The target was a bacterial TIGR02646 family protein.

Target sequence: MFQVIKNEPTSFIKARKKVKLPKIKSAWEDKNISSIRQDLRKYILENEQDSLCVYCEKKITFDKRYSNIDHFKTRNIFPEKSLVYNNLLVSCNTYNRCSSVKDNKKQSIVKSKDDYLKIVDVVVENPDNCFDYLITGEIVAVNSKGQFTIDTFNLNDSSLIERRLFIFQSLKYFGNLSLAEIYTSFGYEYKSFIKSIYPKLKEL

Starting binder sequence: MLSDEEEVEEFIELIKKHVRFFQEGVQDNKDRRFDLDDEDDMEIFLDTLRGFLERLRANVIEFARRMKRRQ

Structure prediction before any mutation:
């Protein structure tokens, strides 16, 4: 989970200004928005997120089979934020984690506007202040906001722990690579884990 | 402290993970409509393969160095 700097593209500004009722849930389905949605997903993913899922940091493509534009503050609870650019992030489509679990009606722990105050907002704060990582591949919270965020997105799903542990095990055999060289070797996947573990490798 | 036999077994399990994650990377590209006649798709495949081979080579070399130092 990493901080995102938002730069609203002119194409989205123009599109949302054409929407008659921009503060309702269905504003996202307006023809002016849906016609640019693929290009918008590509823009956010490639220019603002380094082609990574914002929550789990898996490398993903803008193809709708692999990624979606997530309303961080869900439209069901925040219809007025349906076209707020800073509320738009790109998540992987992986089942039972990330945006899929956050917005799942049966599984989500996020039920109210007040619950969203307990989630790390990657646009307004640095997630690095809320998390640490173990050499087991687990993410751990350093505060209650971090813990609620881990639970909200299921950031200790077994698929994520296994990938992080693999990176740690592989890094033990990288000898003399710099942090930048290690990032490149893994295609920038799981960069927050790598950043956290790299100084810990030096101490082992 | 792991024995030499335990170090070898742990490393073999790591090698199996390298292979598995390469296979998953190839499968993800296939699901995206991967076409080897497309230059961009071919480049993605070659980059995936290059990254796998580079990581595998690095791990094998460093493992061999560590085992030699334990003697």
């Amino acid at each position: 989970m990493f901080q995102v700097i938002k730069n609203e593209p002119t194409s989205f500004i123009k599109a949302r200004k054409k929407v008659k009722l921009p503060k309702i849930k269905s504003a996202w389905e307006d023809k002016n928005i849906s016609s640019i949605r693929q290009d918008l997903r590509k823009y956010i993913l490639e220019n603002e997120q380094d082609s990574l899922c914002v929550y789990c940091e898996k490398k993903i493509t803008f193809d709708k089979r692999y990624s979606n534009i997530d309303h961080f503050k869900t439209r069901n609870i925040f219809p007025e934020k349906s076209l707020v650019y800073n509320n738009l992030l790109v998540s992987c489509n992986t089942y039972n984690r990330c945006s899929s679990v956050k917005d799942n009606k049966k599984q989500s722990i996020v039920k109210s506007k007040d619950d969203y105050l307990k989630i790390v907002d990657v646009v307004v704060e640095n997630p690095d202040n809320c998390f640490d990582y173990l050499i087991t591949g687990e993410i751990v919270a350093v505060n209650s906001k971090g813990q609620f965020t881990i639970d909200t997105f299921n950031l200790n799903d077994s698929s994520l722990i296994e990938r992080r542990l693999f990176i740690f095990q592989s890094l033990k055999y990288f000898g003399n690579l710099s942090l930048a060289e290690i990032y490149t070797s893994f295609g920038y996947e799981y960069k927050s884990f790598i950043k956290s573990i790299y100084p810990k490798l030096k101490e082992l | 402290m792991l024995s030499d036999e335990e170090e070898v077994e742990e490393f073999i399990e790591l090698i199996k993970k390298h292979v598995r994650f390469f296979q998953e990377g190839v499968q993800d590209n296939k699901d995206r409509r991967f076409d080897l006649d497309d230059e961009d798709d071919m480049e993605i495949f070659l980059d995936t393969l290059r990254g796998f081979l580079e990581r595998l080579r690095a791990n094998v070399i460093e493992f061999a160095r560590r085992m030699k130092r334990r003697q």

All structures, and the effect of every change, were predicted computationally rather than measured.

The first design combined R33G, in a binder loop, with E54R, in helix 2. The starting binder could not be placed reliably on the target, so neither old residue had known contacts. Predicted binding was much stronger, and this became the parent sequence. The backbone of Gly33 hydrogen-bonded to target Arg65, and Arg54 to the backbone of target Ser185. Glycine may have freed the loop and arginine may have added reach, but their contributions could not be separated.

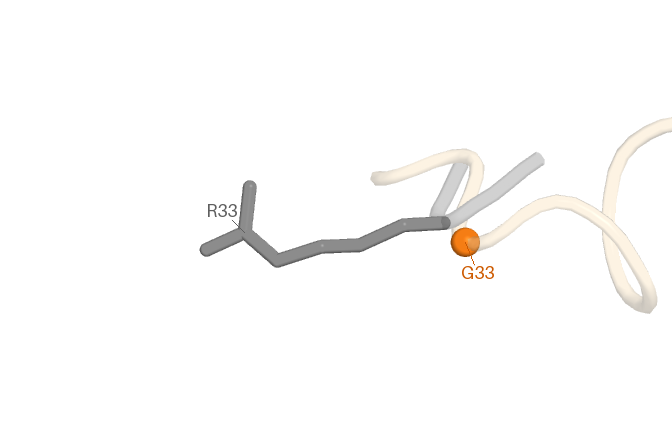
R33G, with the old binder laid onto the new pose, the old side chain gray and the new residue orange; target residues, blue in close-ups, are too distant to appear here. Each close-up shows one of several predicted models, with close polar atoms joined by dashes; the text goes by what most predictions agree on, which may be fewer bonds.

F63P replaced a helix 2 phenylalanine that rested against target Tyr173. The design scored far below the parent sequence and had no dependable placement on the target. Proline probably distorted the helix as well as removing the aromatic contact.

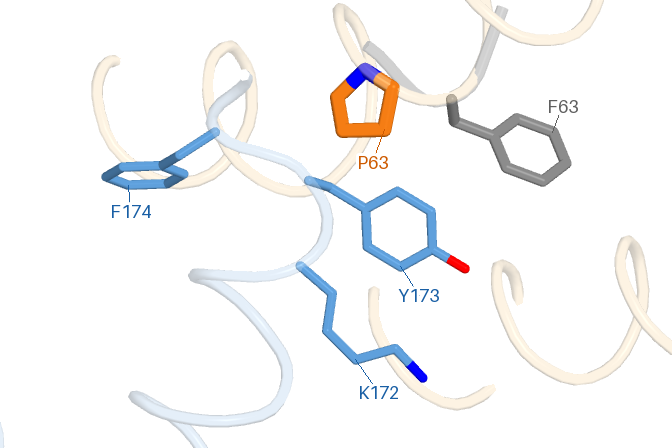
F63P laid onto the earlier pose, beside target Lys172, Tyr173 and Phe174.

Binder Asp41, in helix 2, formed a salt bridge with target Arg65. With D41S, the modelled interaction got weaker. Serine only grazed Arg65, presumably because it lacked the charge and length to hold the arginine.

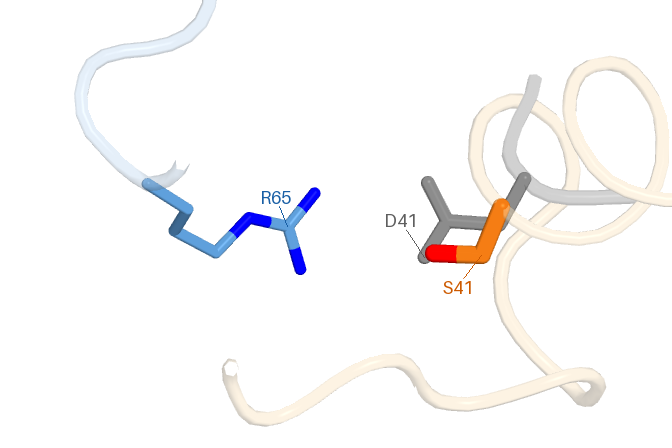
D41S with target Arg65.

In helix 1, E7V changed a glutamate that hydrogen-bonded to target Tyr173. It was predicted to destabilize the complex greatly, and no reliable binding position emerged. Valine is short, cannot make that bond and suits helices poorly, any of which may have mattered.

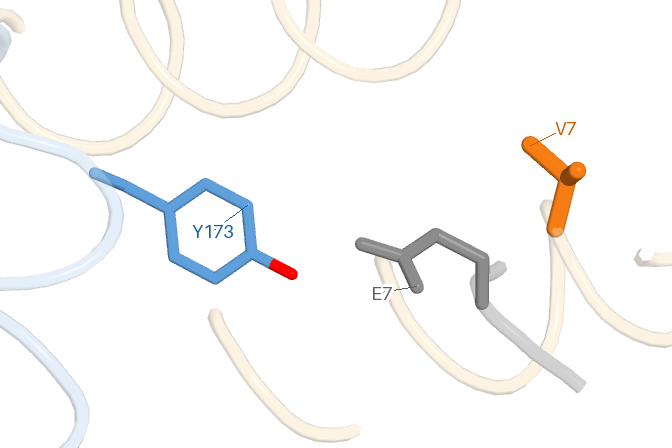
E7V laid onto the earlier pose, near target Tyr173.

F11M altered another helix 1 neighbour of target Tyr173, a phenylalanine packed against its ring. The design scored level with the parent sequence, which was retained. Methionine made the same contact, suggesting that a flexible nonpolar side chain could stand in for the aromatic one.

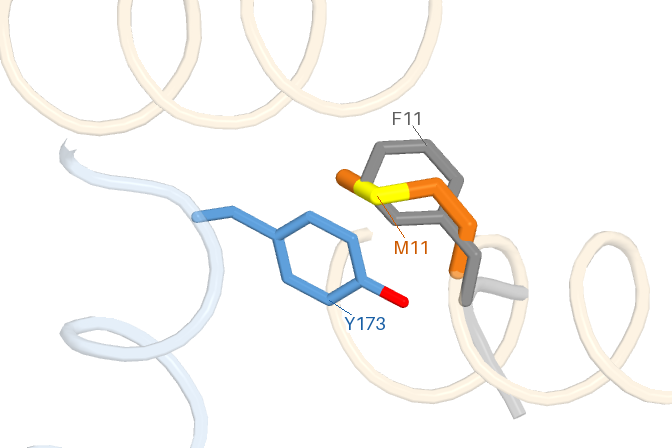
F11M against target Tyr173.

G25D put an acid in helix 1 where glycine had made no consistent target contact. Predicted binding was stronger, and the change was carried forward. Asp25 formed a salt bridge with target Arg163, the likely source of the gain. The backbone of binder Phe21 also bonded to Arg163, and binder Ile44 settled against target Asp63 and Tyr66, although binder Glu7 lost its bond to target Tyr173.

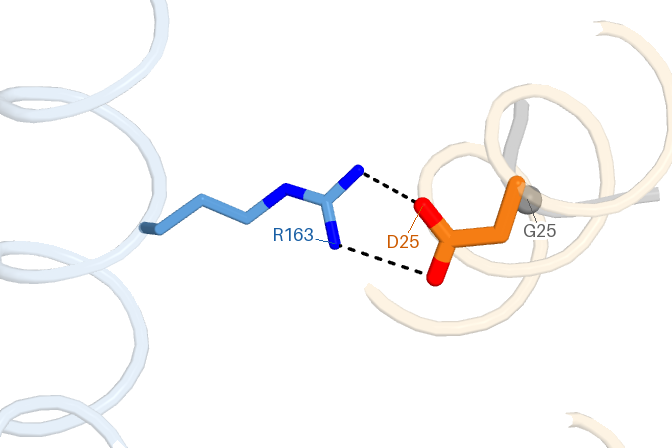
G25D with target Arg163.

N59V and E62V were made together in helix 2. Asn59 had hydrogen-bonded to target Ser170 and touched Phe174, while Glu62 lay against target Tyr173, Phe174 and Leu177. The pair was far inferior by the score. The valines kept the aromatic contacts but reached neither Ser170 nor Leu177, and binder Glu7 lost a salt bridge with target Lys172. Short, branched side chains may have fitted poorly here, though neither change could be blamed individually.

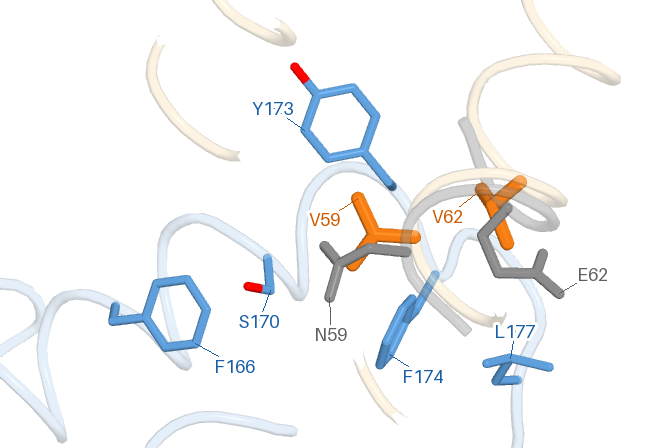
N59V and E62V among target Phe166, Ser170, Tyr173, Phe174 and Leu177.

Another helix 2 design paired R55D with F63I. Arg55 had lain against target Phe186 and formed a salt bridge with Glu189, and Phe63 had touched target Tyr173. The modelled interaction got much weaker. Ile63 still met Tyr173, but Asp55 only brushed target Ser185 and Phe186. Reversing the charge near Glu189 was a plausible cause, although R55D was not tested alone.

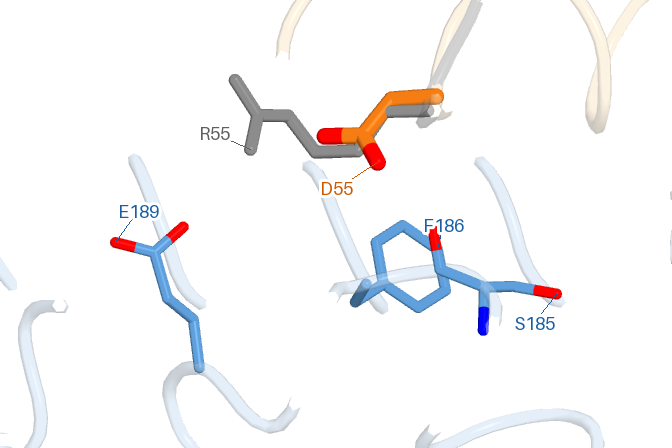
R55D with target Ser185, Phe186 and Glu189.

Binder Arg66, in helix 2, touched target Lys172 and Tyr173, placing its positive charge near the lysine's. R66Y was predicted to stabilize the complex and joined the parent sequence. Tyrosine kept both packing contacts, probably while relieving the repulsion. Binder Arg69 also gained a hydrogen bond to the backbone of target Tyr173 and a contact with Asn176.

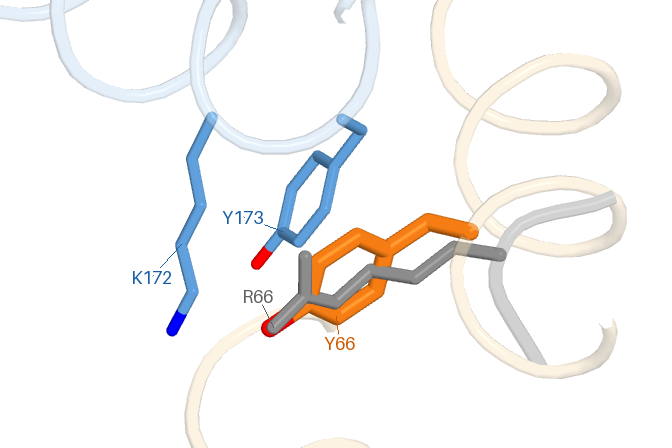
R66Y beside target Lys172 and Tyr173.

E24Y replaced a helix 1 glutamate that formed a salt bridge with target Arg163. Predicted binding was essentially unchanged, and the change was not adopted. Tyr24 hardly reached the arginine, so this bridge seemed dispensable, perhaps because binder Asp25 also paired with Arg163.

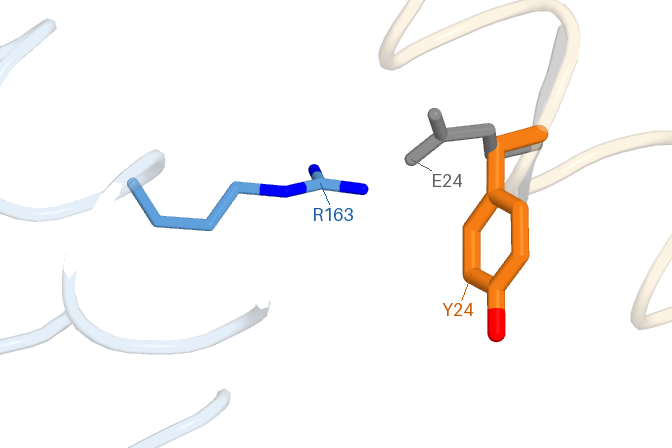
E24Y with target Arg163.

H18Y enlarged a helix 1 residue that sat against target Phe166. The design scored below the parent sequence. Tyrosine still packed there, and the binder even gained contacts elsewhere, so the contacts did not explain the decline.

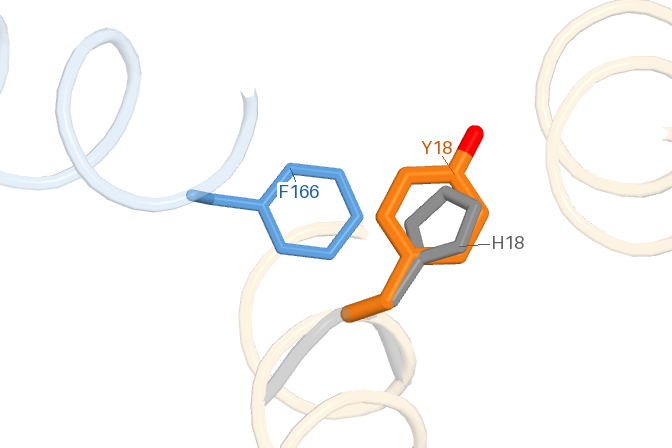
H18Y against target Phe166.

In the parent sequence, Asp25 of helix 1 formed salt bridges with target Lys58 and Arg163. D25L made predicted binding much weaker. Leucine found no lasting partner, and the backbone bond from binder Phe21 to Arg163 disappeared. Together with the glycine comparison, this suggested that the basic patch called for a negative charge.

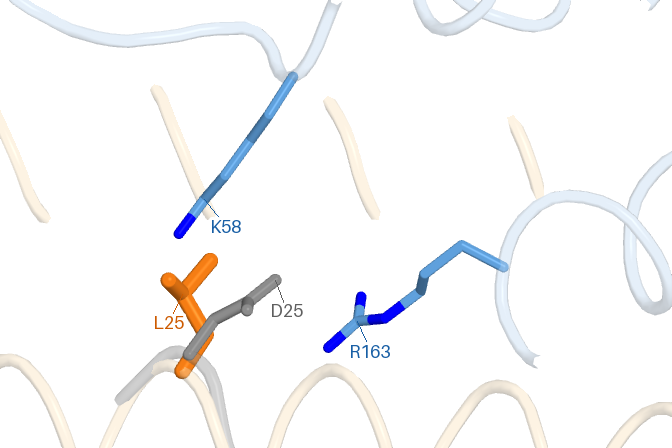
D25L with target Lys58 and Arg163.

H18L put leucine in place of the helix 1 histidine touching target Phe166. The modelled interaction held steady, and histidine stayed in the parent sequence. Leucine packed on the same ring. The position seemed to accept a medium-sized side chain more readily than the larger tyrosine.

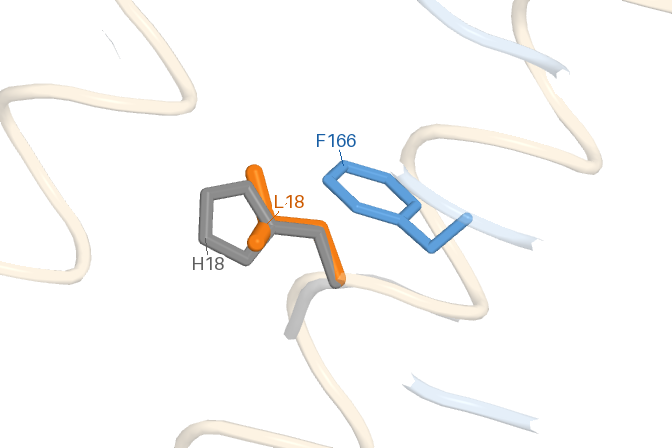
H18L against target Phe166.

A58V added bulk to a helix 2 alanine in contact with target Phe174. The design was neither superior nor inferior by the score and was set aside. Valine touched target Ser185 as well as Phe174, so there appeared to be room for it but little benefit in filling that space.

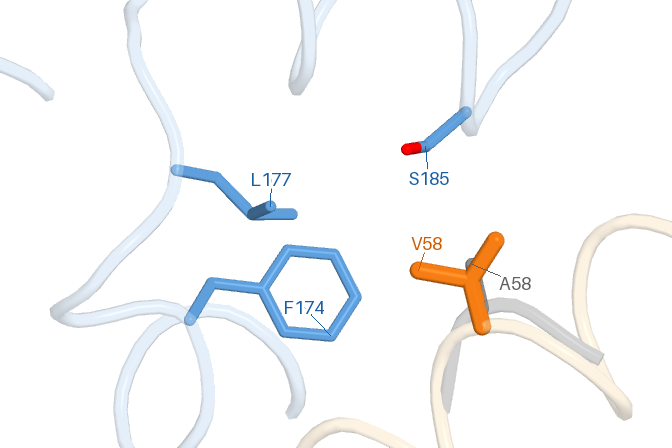
A58V among target Phe174, Leu177 and Ser185.

E7W changed the helix 1 glutamate that by now formed a salt bridge with target Lys172. Predicted binding stayed about the same, and Glu7 was kept. Tryptophan lay along the lysine, while binder Tyr66 lost its contact with it. Packing may have compensated for the missing charge, in a way that the small valine could not in an earlier parent sequence.

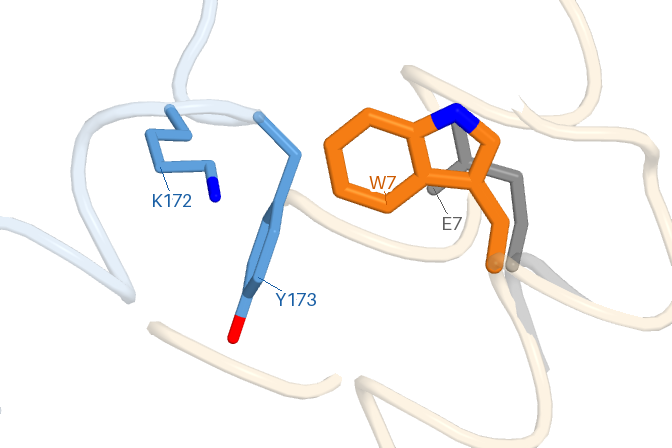
E7W near target Lys172 and Tyr173.

H18L was then combined with E62Q, altering the helix 1 contact with target Phe166 and the helix 2 contacts with target Tyr173, Phe174 and Leu177. The design scored on a par with the parent sequence and did not replace it. All those contacts persisted, suggesting that side-chain length and shape mattered more than charge at binder position 62.

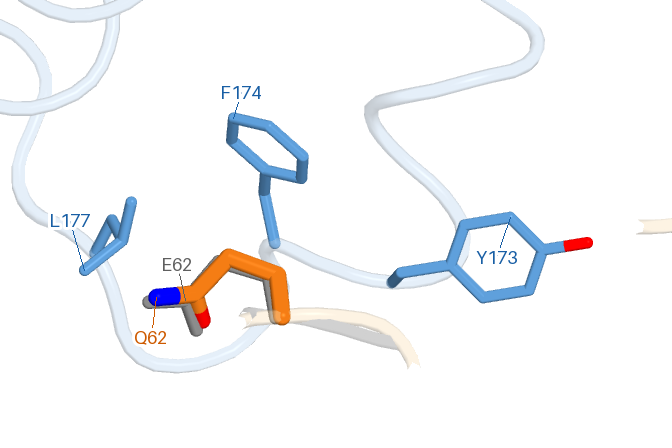
E62Q with target Tyr173, Phe174 and Leu177.

F11E introduced a charge where the helix 1 phenylalanine leaned on target Tyr173. It was predicted to destabilize the complex. Glutamate touched the tyrosine and hydrogen-bonded to it, but binder Asn59 lost its bond to target Ser170, and binder Ala58 parted from target Phe174. Since methionine had been tolerated, the position probably preferred nonpolar packing.

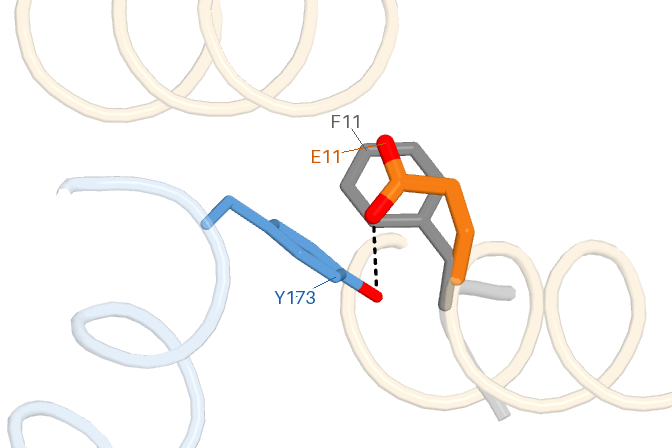
F11E beside target Tyr173.

Binder Leu14, in helix 1, nestled among target Phe166, Gln169 and Tyr173. L14Y scored far below the parent sequence. Tyrosine kept Phe166 and Gln169 and hydrogen-bonded to target Ser170, but no longer met Tyr173. The larger ring may have shifted the binder, as the bond from binder Phe21 to target Arg163 was also lost.

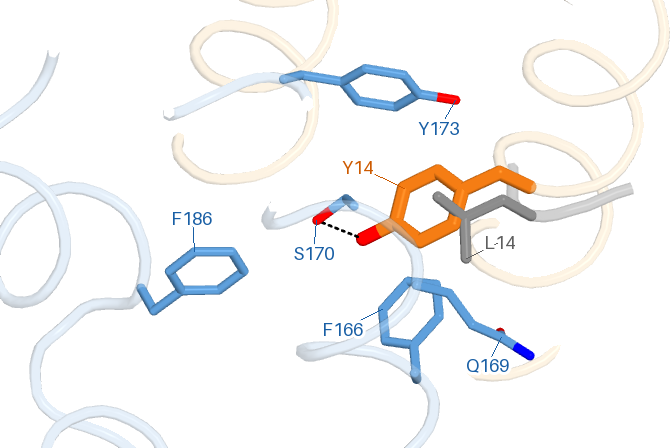
L14Y among target Phe166, Gln169, Ser170, Tyr173 and Phe186.

The best design overall carried G25D, R33G, E54R and R66Y. It scored far above the starting binder, and its interface was predicted with confidence.

Final binder sequence: MLSDEEEVEEFIELIKKHVRFFQEDVQDNKDRGFDLDDEDDMEIFLDTLRGFLRRLRANVIEFARYMKRRQ

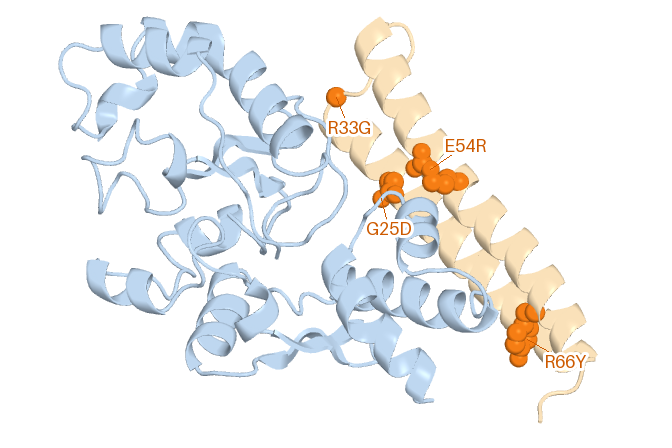
The final complex, with the target pale blue, the binder pale orange and the side chains that differ from the start as orange spheres.

The predictions favored a binder whose two helices covered the target's aromatic residues Phe166, Tyr173 and Phe174. Binder Phe11, Leu14, His18 and Phe21 supplied this packing from helix 1, and Ala58, Asn59, Glu62, Phe63 and Tyr66 from helix 2. Position 11 suited phenylalanine or methionine, 14 leucine, 18 histidine or leucine, 58 alanine or valine, and 62 glutamate or glutamine. Around this core, the predictions favored an acid at binder position 25 facing target Lys58 and Arg163, another at 41 facing target Arg65, and an uncharged aromatic at 66 beside target Lys172. Binder Gly33 and Arg54 were supported as a pair.

The changes to avoid in the binder were removal of the acid at 25 or 41, tyrosine at 14 or 18, glutamate at 11, valine at 7 and proline at 63. The combinations N59V with E62V and R55D with F63I were also disfavored, which argued for keeping the hydrogen bond from Asn59 to target Ser170 and the salt bridge from Arg55 to target Glu189.